User: The target is a Clostridium CXXX repeat peptide modification system protein, possibly just one domain: MLGVLKVFKEKLGNLKLNEREEILMLLERKWALEELMDALDSQPYSDEEKKDLHIRIVADLEKNQVAYKKWMSDITEKYHWKIGDEARCKIDFNTSEIFIVQQSE

The starting binder is a nanobody: QVQLVESGGGLVQAGGSLRLSCAASESILSFNAIGWFRQAPGPEREFVATIVIVRGRTYYRNSVKGRFTISRDNAKNTVYLQMNNMKPEDTAVYYCAAVRWLSMDLKKGYDYWGQGTQVTVSS

In silico complex, binder last:
């Protein structure tokens, strides 16, 4: 077993239920929009319809990203958490815990 | 130690069906997502389908939508991939994968992987 599978984590705290639900909705919306984007070429849309839908999906993804960044900023300010690299920030949706995770080699 | 064991692979004629099973060594409720990836010769391992455990929401690669269905049986700690109307391009080794903690990218960061099961679709 590779040692790089060990994960070093620092628990920042617990999200309240409404905070967890807010971020989960943003993630689910992102995933649904990506699914829709991937599906554009397989649907019987005209070229013009595909172009219009693509533009709308990209705009909604950008709006969702802005909302995600605002959520992250609000939660870190509220609890005084230090989150440097957002890519290392993980959430356990079963326990509502939020972590910073690093993988050591 | 988490173990994921795939079963149900084999040879099928184009248009046929197979059902893959992924048995987990612990409760699937301990994962935030569990799903299926596949690898054919040449291309990289690709996302097929996943289920996000907390709400049971399912997500699919576009090319399998309407043909494949991911489902779960919590009591058996098992996730299934029902594959219908199969095509030669579905030929691959299919892997079960799970992640304990989600991030923004549902298709990446899976930590636990099975050994894979071969699926071959003849024309």

Where does it sit?

Model: Across a helical face around target W31 and a strand and loop spanning target K90 to N94. Numbering is sequential along each chain, without an antibody scheme, and residues are the binder's unless marked as the target's. All structures and outcomes here are computed, so real binding may differ. Each mutant is compared with the template, the best design so far.

User: R55 forms salt bridges with target E21 and E28, S103 grazes target K90, and L106 rests on target W31. Before I order R55H, S103K and L106F together, do they hurt binding?

Model: No, they are predicted to be essentially neutral, so the template stays. H55 hydrogen-bonds to target E28, F106 keeps the W31 contact, and K103 nears the like-charged target K90. Several polar bonds disappear, and the contacts don't explain why that is tolerated.

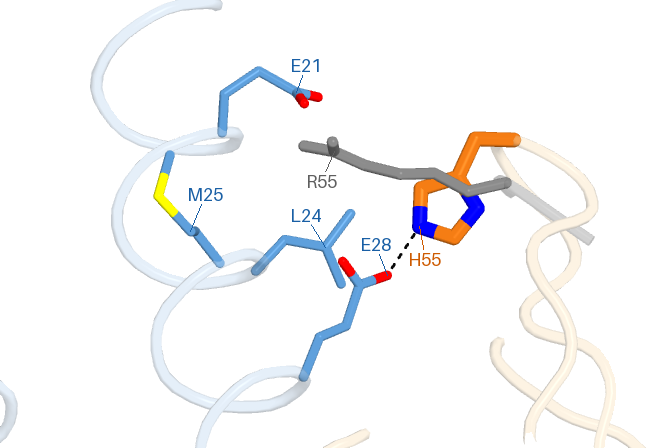
R55H, with the old side chain gray, the new one orange, and target E21, L24 and E28 blue. Each close-up shows one of several predicted models, with close polar atoms joined by dashes; the description keeps to bonds found in a majority of the models.

User: V54 leans on target F93, beside R55 and its salt bridges. Classify V54W with R55L: enhancing, neutral or detrimental?

Model: Detrimental to predicted affinity. The mutant cannot be placed reliably, so its contacts are unknown. Added bulk, lost charge or both may be responsible.

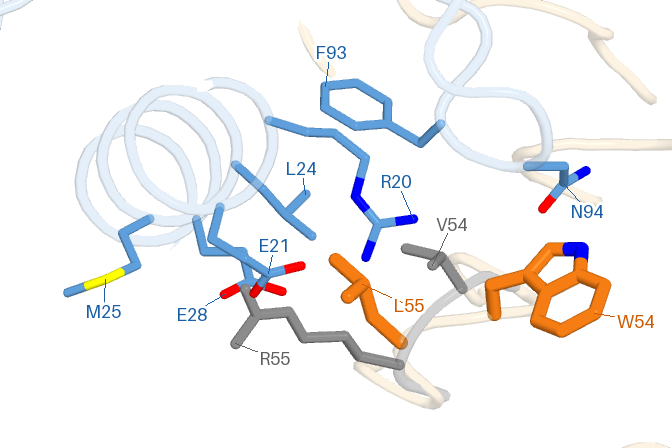
V54W and R55L, laid onto the template's pose, near target E21, E28 and F93.

User: S103 only brushes target L27, C89 and K90. Is binding lower or higher after S103G?

Model: Higher, by prediction, and this becomes the template. G103 makes equally little contact, but M104 gains packing against target C89, and L106 against target L27 and E28, while K65 loses its salt bridge to target E35. Removing the serine may let CDR3 settle differently.

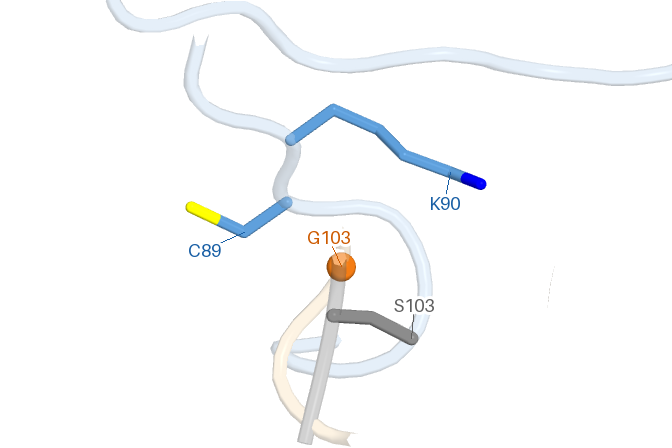
S103G beside target C89 and K90.

User: R57 pairs with target E28, and M104 nestles among target I23, L27, Y68, C89 and I91. D105 pairs with target K30 but lies near target E34. Would ordering R57S, M104Q and D105N cost me binding?

Model: No, they are expected to help, and all three enter the template. S57 hydrogen-bonds to target E28. Q104 lies against target L27, K30 and Y68, with backbone hydrogen bonds to target K30 and W31, while N105 has no lasting contact. The backbone bonds or relief of repulsion from target E34 could contribute, but no replacement is isolated.

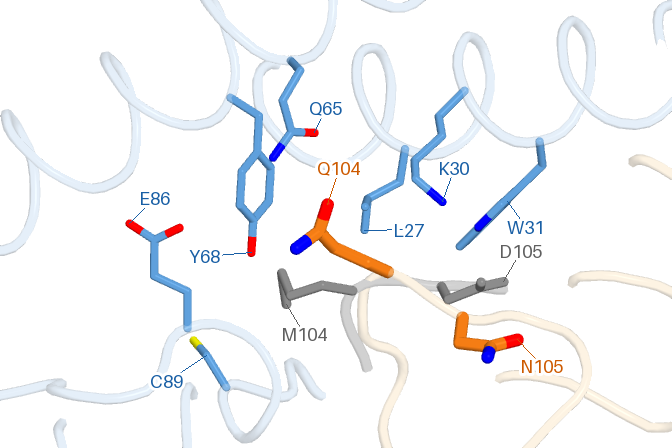
M104Q and D105N near target L27, K30, W31 and Y68.

User: The backbone of L29 hydrogen-bonds to target N94. Is L29N enhancing, neutral or detrimental?

Model: Neutral in the model, so it is not kept. The bond persists, probably because it does not need a particular side chain.

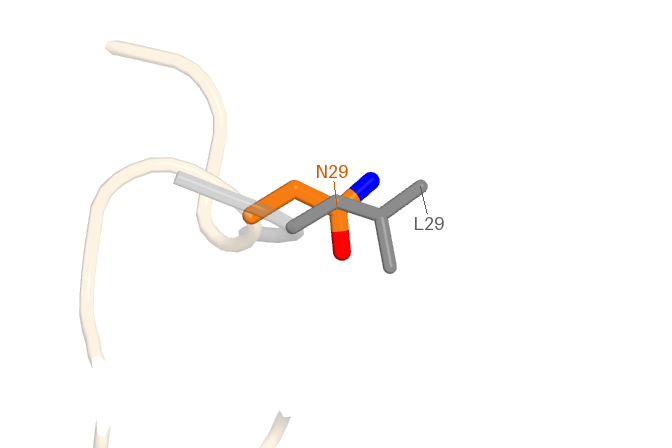
L29N, with no target residue close enough to draw.

User: N32 touches target D92 and F93, hydrogen-bonding to the former and to the latter's backbone. Does N32V leave binding lower or higher?

Model: Far lower, as computed, with no dependable pose. Valine's side chain cannot form hydrogen bonds, which suggests that the amide anchors CDR1 here.

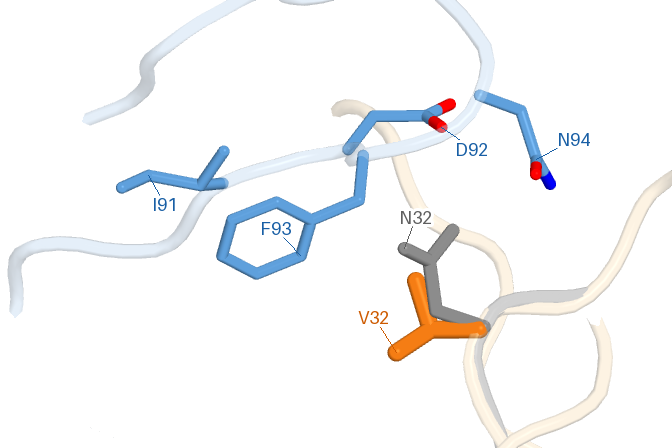
N32V, laid onto the template's pose, near target D92, F93 and N94.

User: Y59 in CDR2 lies against target W31. Before Y59N goes on the order sheet, does it hurt?

Model: Yes, predicted binding suffers greatly. N59 still touches target W31, but contacts shift: V52 replaces V54 against target L24, and N62 replaces Y60 in bonding to target E35. Asparagine may be too short to brace the binder against this helix.

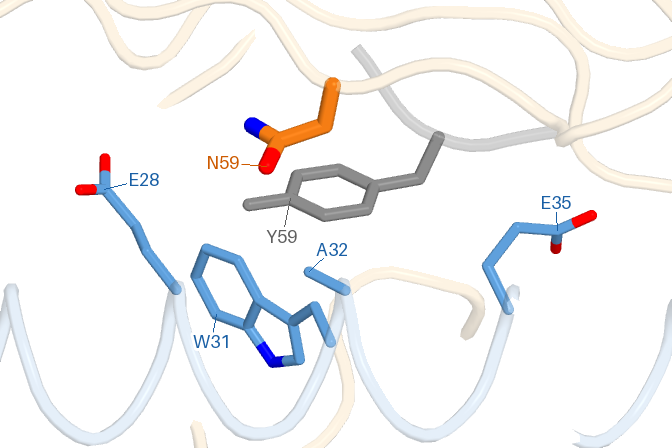
Y59N near target E28, W31 and E35.

User: L106 contacts target W31, while G109 has no steady partner. How would you classify L106M with G109N?

Model: Detrimental to modelled affinity. M106 still meets target W31 and N109 grazes target K90, so the contacts offer no clear explanation.

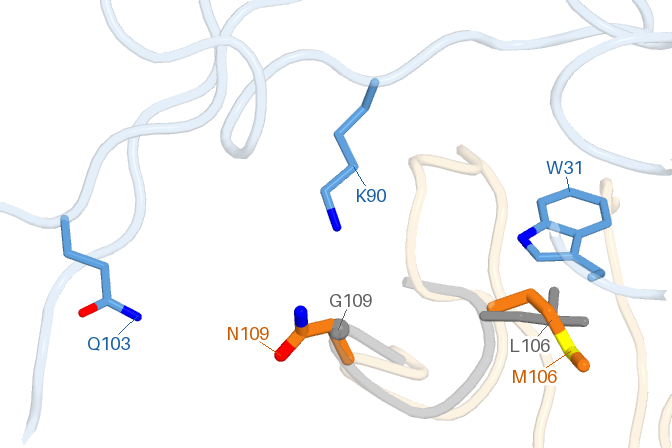
L106M and G109N near target W31 and K90.

User: Returning to Y59 on target W31, is binding lower or higher after Y59V?

Model: Lower, in the prediction. V59 scarcely reaches target W31 and E35, and V54 loses target L24. Insufficient reach is again a plausible cause.

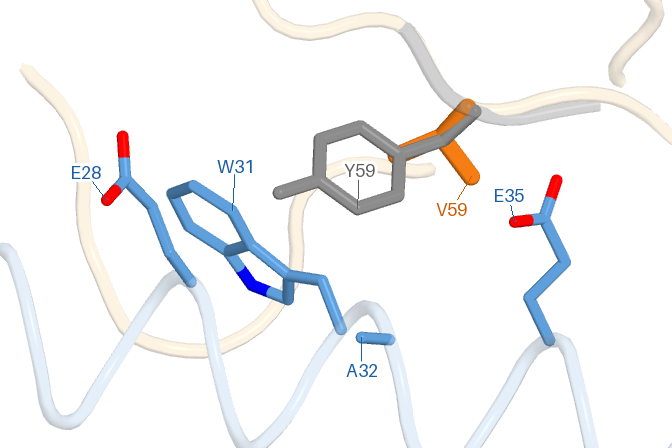
Y59V near target W31, A32 and E35.

User: W101 covers target K9, K90, I91, D92 and F99, whereas K108 has no stable contact. If I order W101E with K108E, does binding suffer?

Model: No, it is predicted to improve, and both join the template. E101 keeps that packing and adds a salt bridge to target K9. Q104 gains a hydrogen bond to target Q65, while S57 loses its own to target E28. An acid plausibly suits this lysine-flanked patch, though K108E may also contribute.

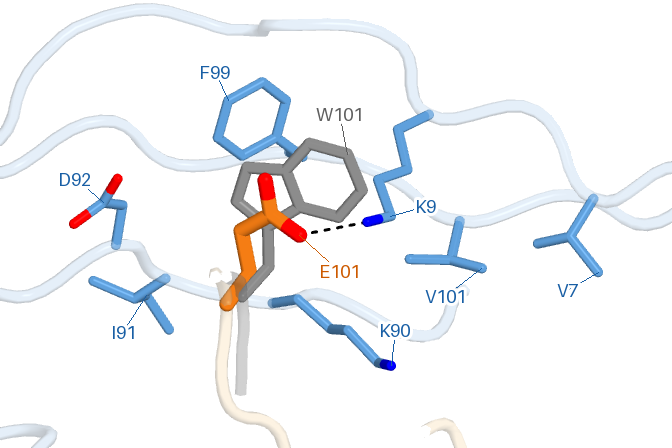
W101E among target K9, K90, D92 and F99.

User: L29 bonds through its backbone to target N94, R55 pairs with target E21 and E28, and D111 with target K9. Are L29I, R55W and D111Q together enhancing, neutral or detrimental?

Model: Strongly detrimental, by prediction, and no trustworthy pose emerges. Removing charge partners from two separate patches may be too much, but the blame cannot be divided.

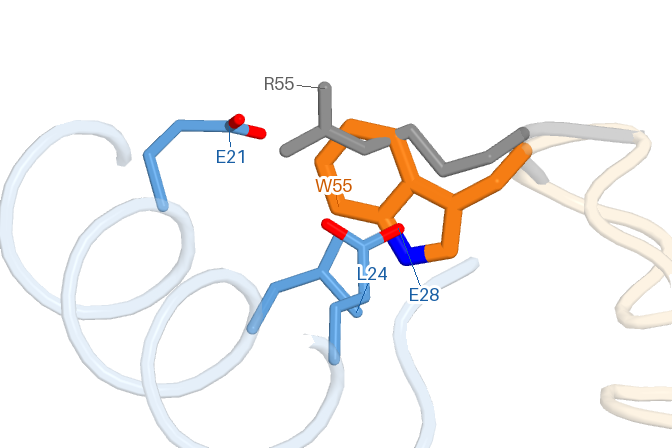
R55W, laid onto the template's pose, near target E21, L24 and E28.

User: G103 skims target L27, W31, C89 and K90, and N105 skims target W31. Is binding lower or higher with G103D and N105Y?

Model: Neither; computed binding is about the same, and the template stands. D103 forms a salt bridge with target R88 and touches target K90, while Y105 rests on target R88. These gains may merely offset lost glycine flexibility.

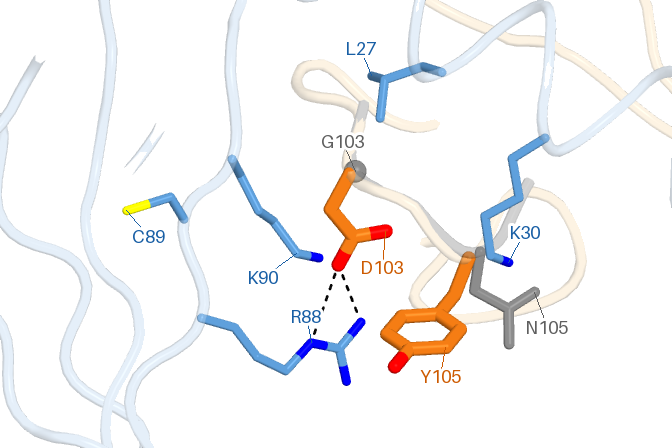
G103D and N105Y near target K30, R88 and K90.

User: L102 contacts target W31 and F93 and bonds backbone to backbone with target I91. Before I order L102I, is it harmful?

Model: No, it is expected to be neutral, so L102 stays. Isoleucine preserves all three contacts, presumably because it is similarly sized and hydrophobic.

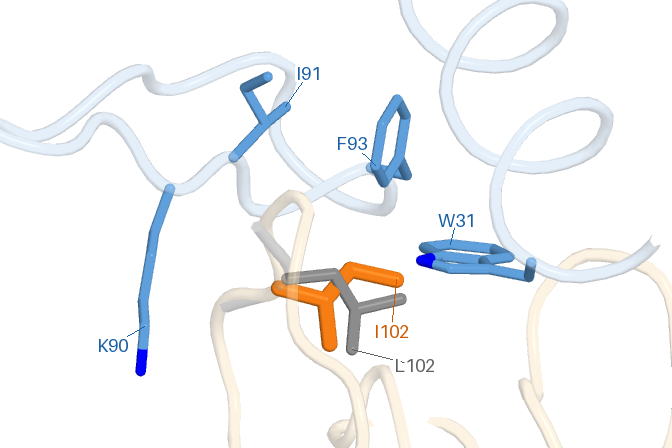
L102I among target W31, I91 and F93.

User: Y59 rests on target W31, and G103 makes only glancing contacts. What class does Y59F with G103Q fall into?

Model: Neutral for predicted affinity, leaving the template unchanged. F59 retains target W31, suggesting that the hydroxyl is dispensable. Q103 hydrogen-bonds to target R88 and touches target K90, while F31 loses its backbone bond to target N94.

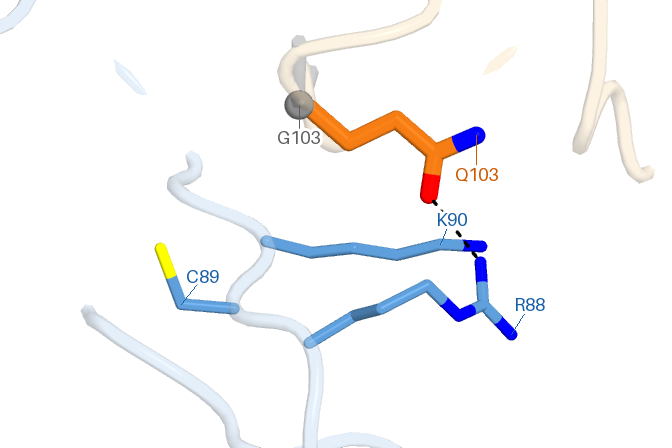
G103Q beside target R88, C89 and K90.

User: And Y59K, replacing that ring against target W31: lower or higher binding?

Model: Neither, as modelled, so Y59 remains. K59 trades the packing for a salt bridge with target E35, while Y60 and N62 lose contacts. Its length and charge may compensate where asparagine and valine cannot.

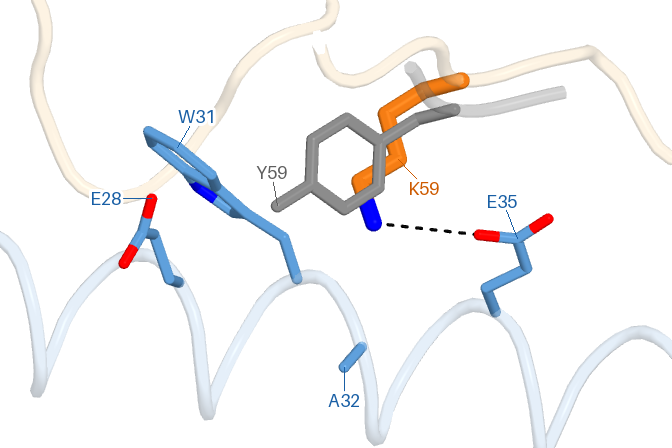
Y59K near target E28, W31 and E35.

User: E101 pairs with target K9, G103 brushes target K90, and Q104 hydrogen-bonds to target K30, W31 and Q65. Would an order combining E101W, G103S and Q104M hurt binding?

Model: Yes, predicted binding drops sharply. W101 and M104 keep the packing, M104 keeps the backbone bonds, and S103 meets target K90. However, the salt bridge to target K9, the bond to target Q65 and L102's contact with target W31 vanish. Those losses may jointly explain the drop.

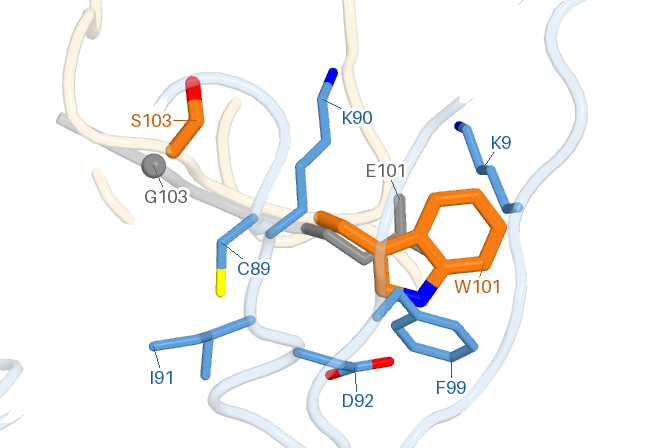
E101W and G103S near target K9, K90 and D92.

User: Which design comes out best, and what does this target want?

Model: The best carries R57S, W101E, S103G, M104Q, D105N and K108E. It has a confidently modelled interface and is predicted to bind far better than the start: QVQLVESGGGLVQAGGSLRLSCAASESILSFNAIGWFRQAPGPEREFVATIVIVRGSTYYRNSVKGRFTISRDNAKNTVYLQMNNMKPEDTAVYYCAAVRELGQNLKEGYDYWGQGTQVTVSS

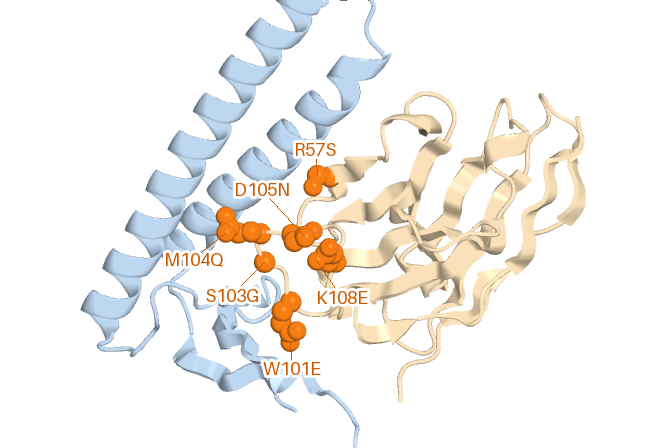
The whole final complex, target pale blue and binder pale orange, with side chains that differ from the start as orange spheres.

Along the target's strands and loop, the predictions favor a hydrogen-bonding amide at binder position 32, leucine or isoleucine at 102, and glutamate at 101 facing target K9. On the helical side, they favor arginine or possibly histidine at 55 near target E28, an aromatic ring or a long lysine at 59, and glutamine at 104. The support for E101 and Q104 comes only from combined replacements. Glycine is preferred to serine at 103, while mutants reaching from there to target R88 gain nothing overall.

The predictions argue against valine at 32, short side chains at 59, M106 combined with N109, and combinations that put a hydrophobic residue at 55 beside the target's glutamates.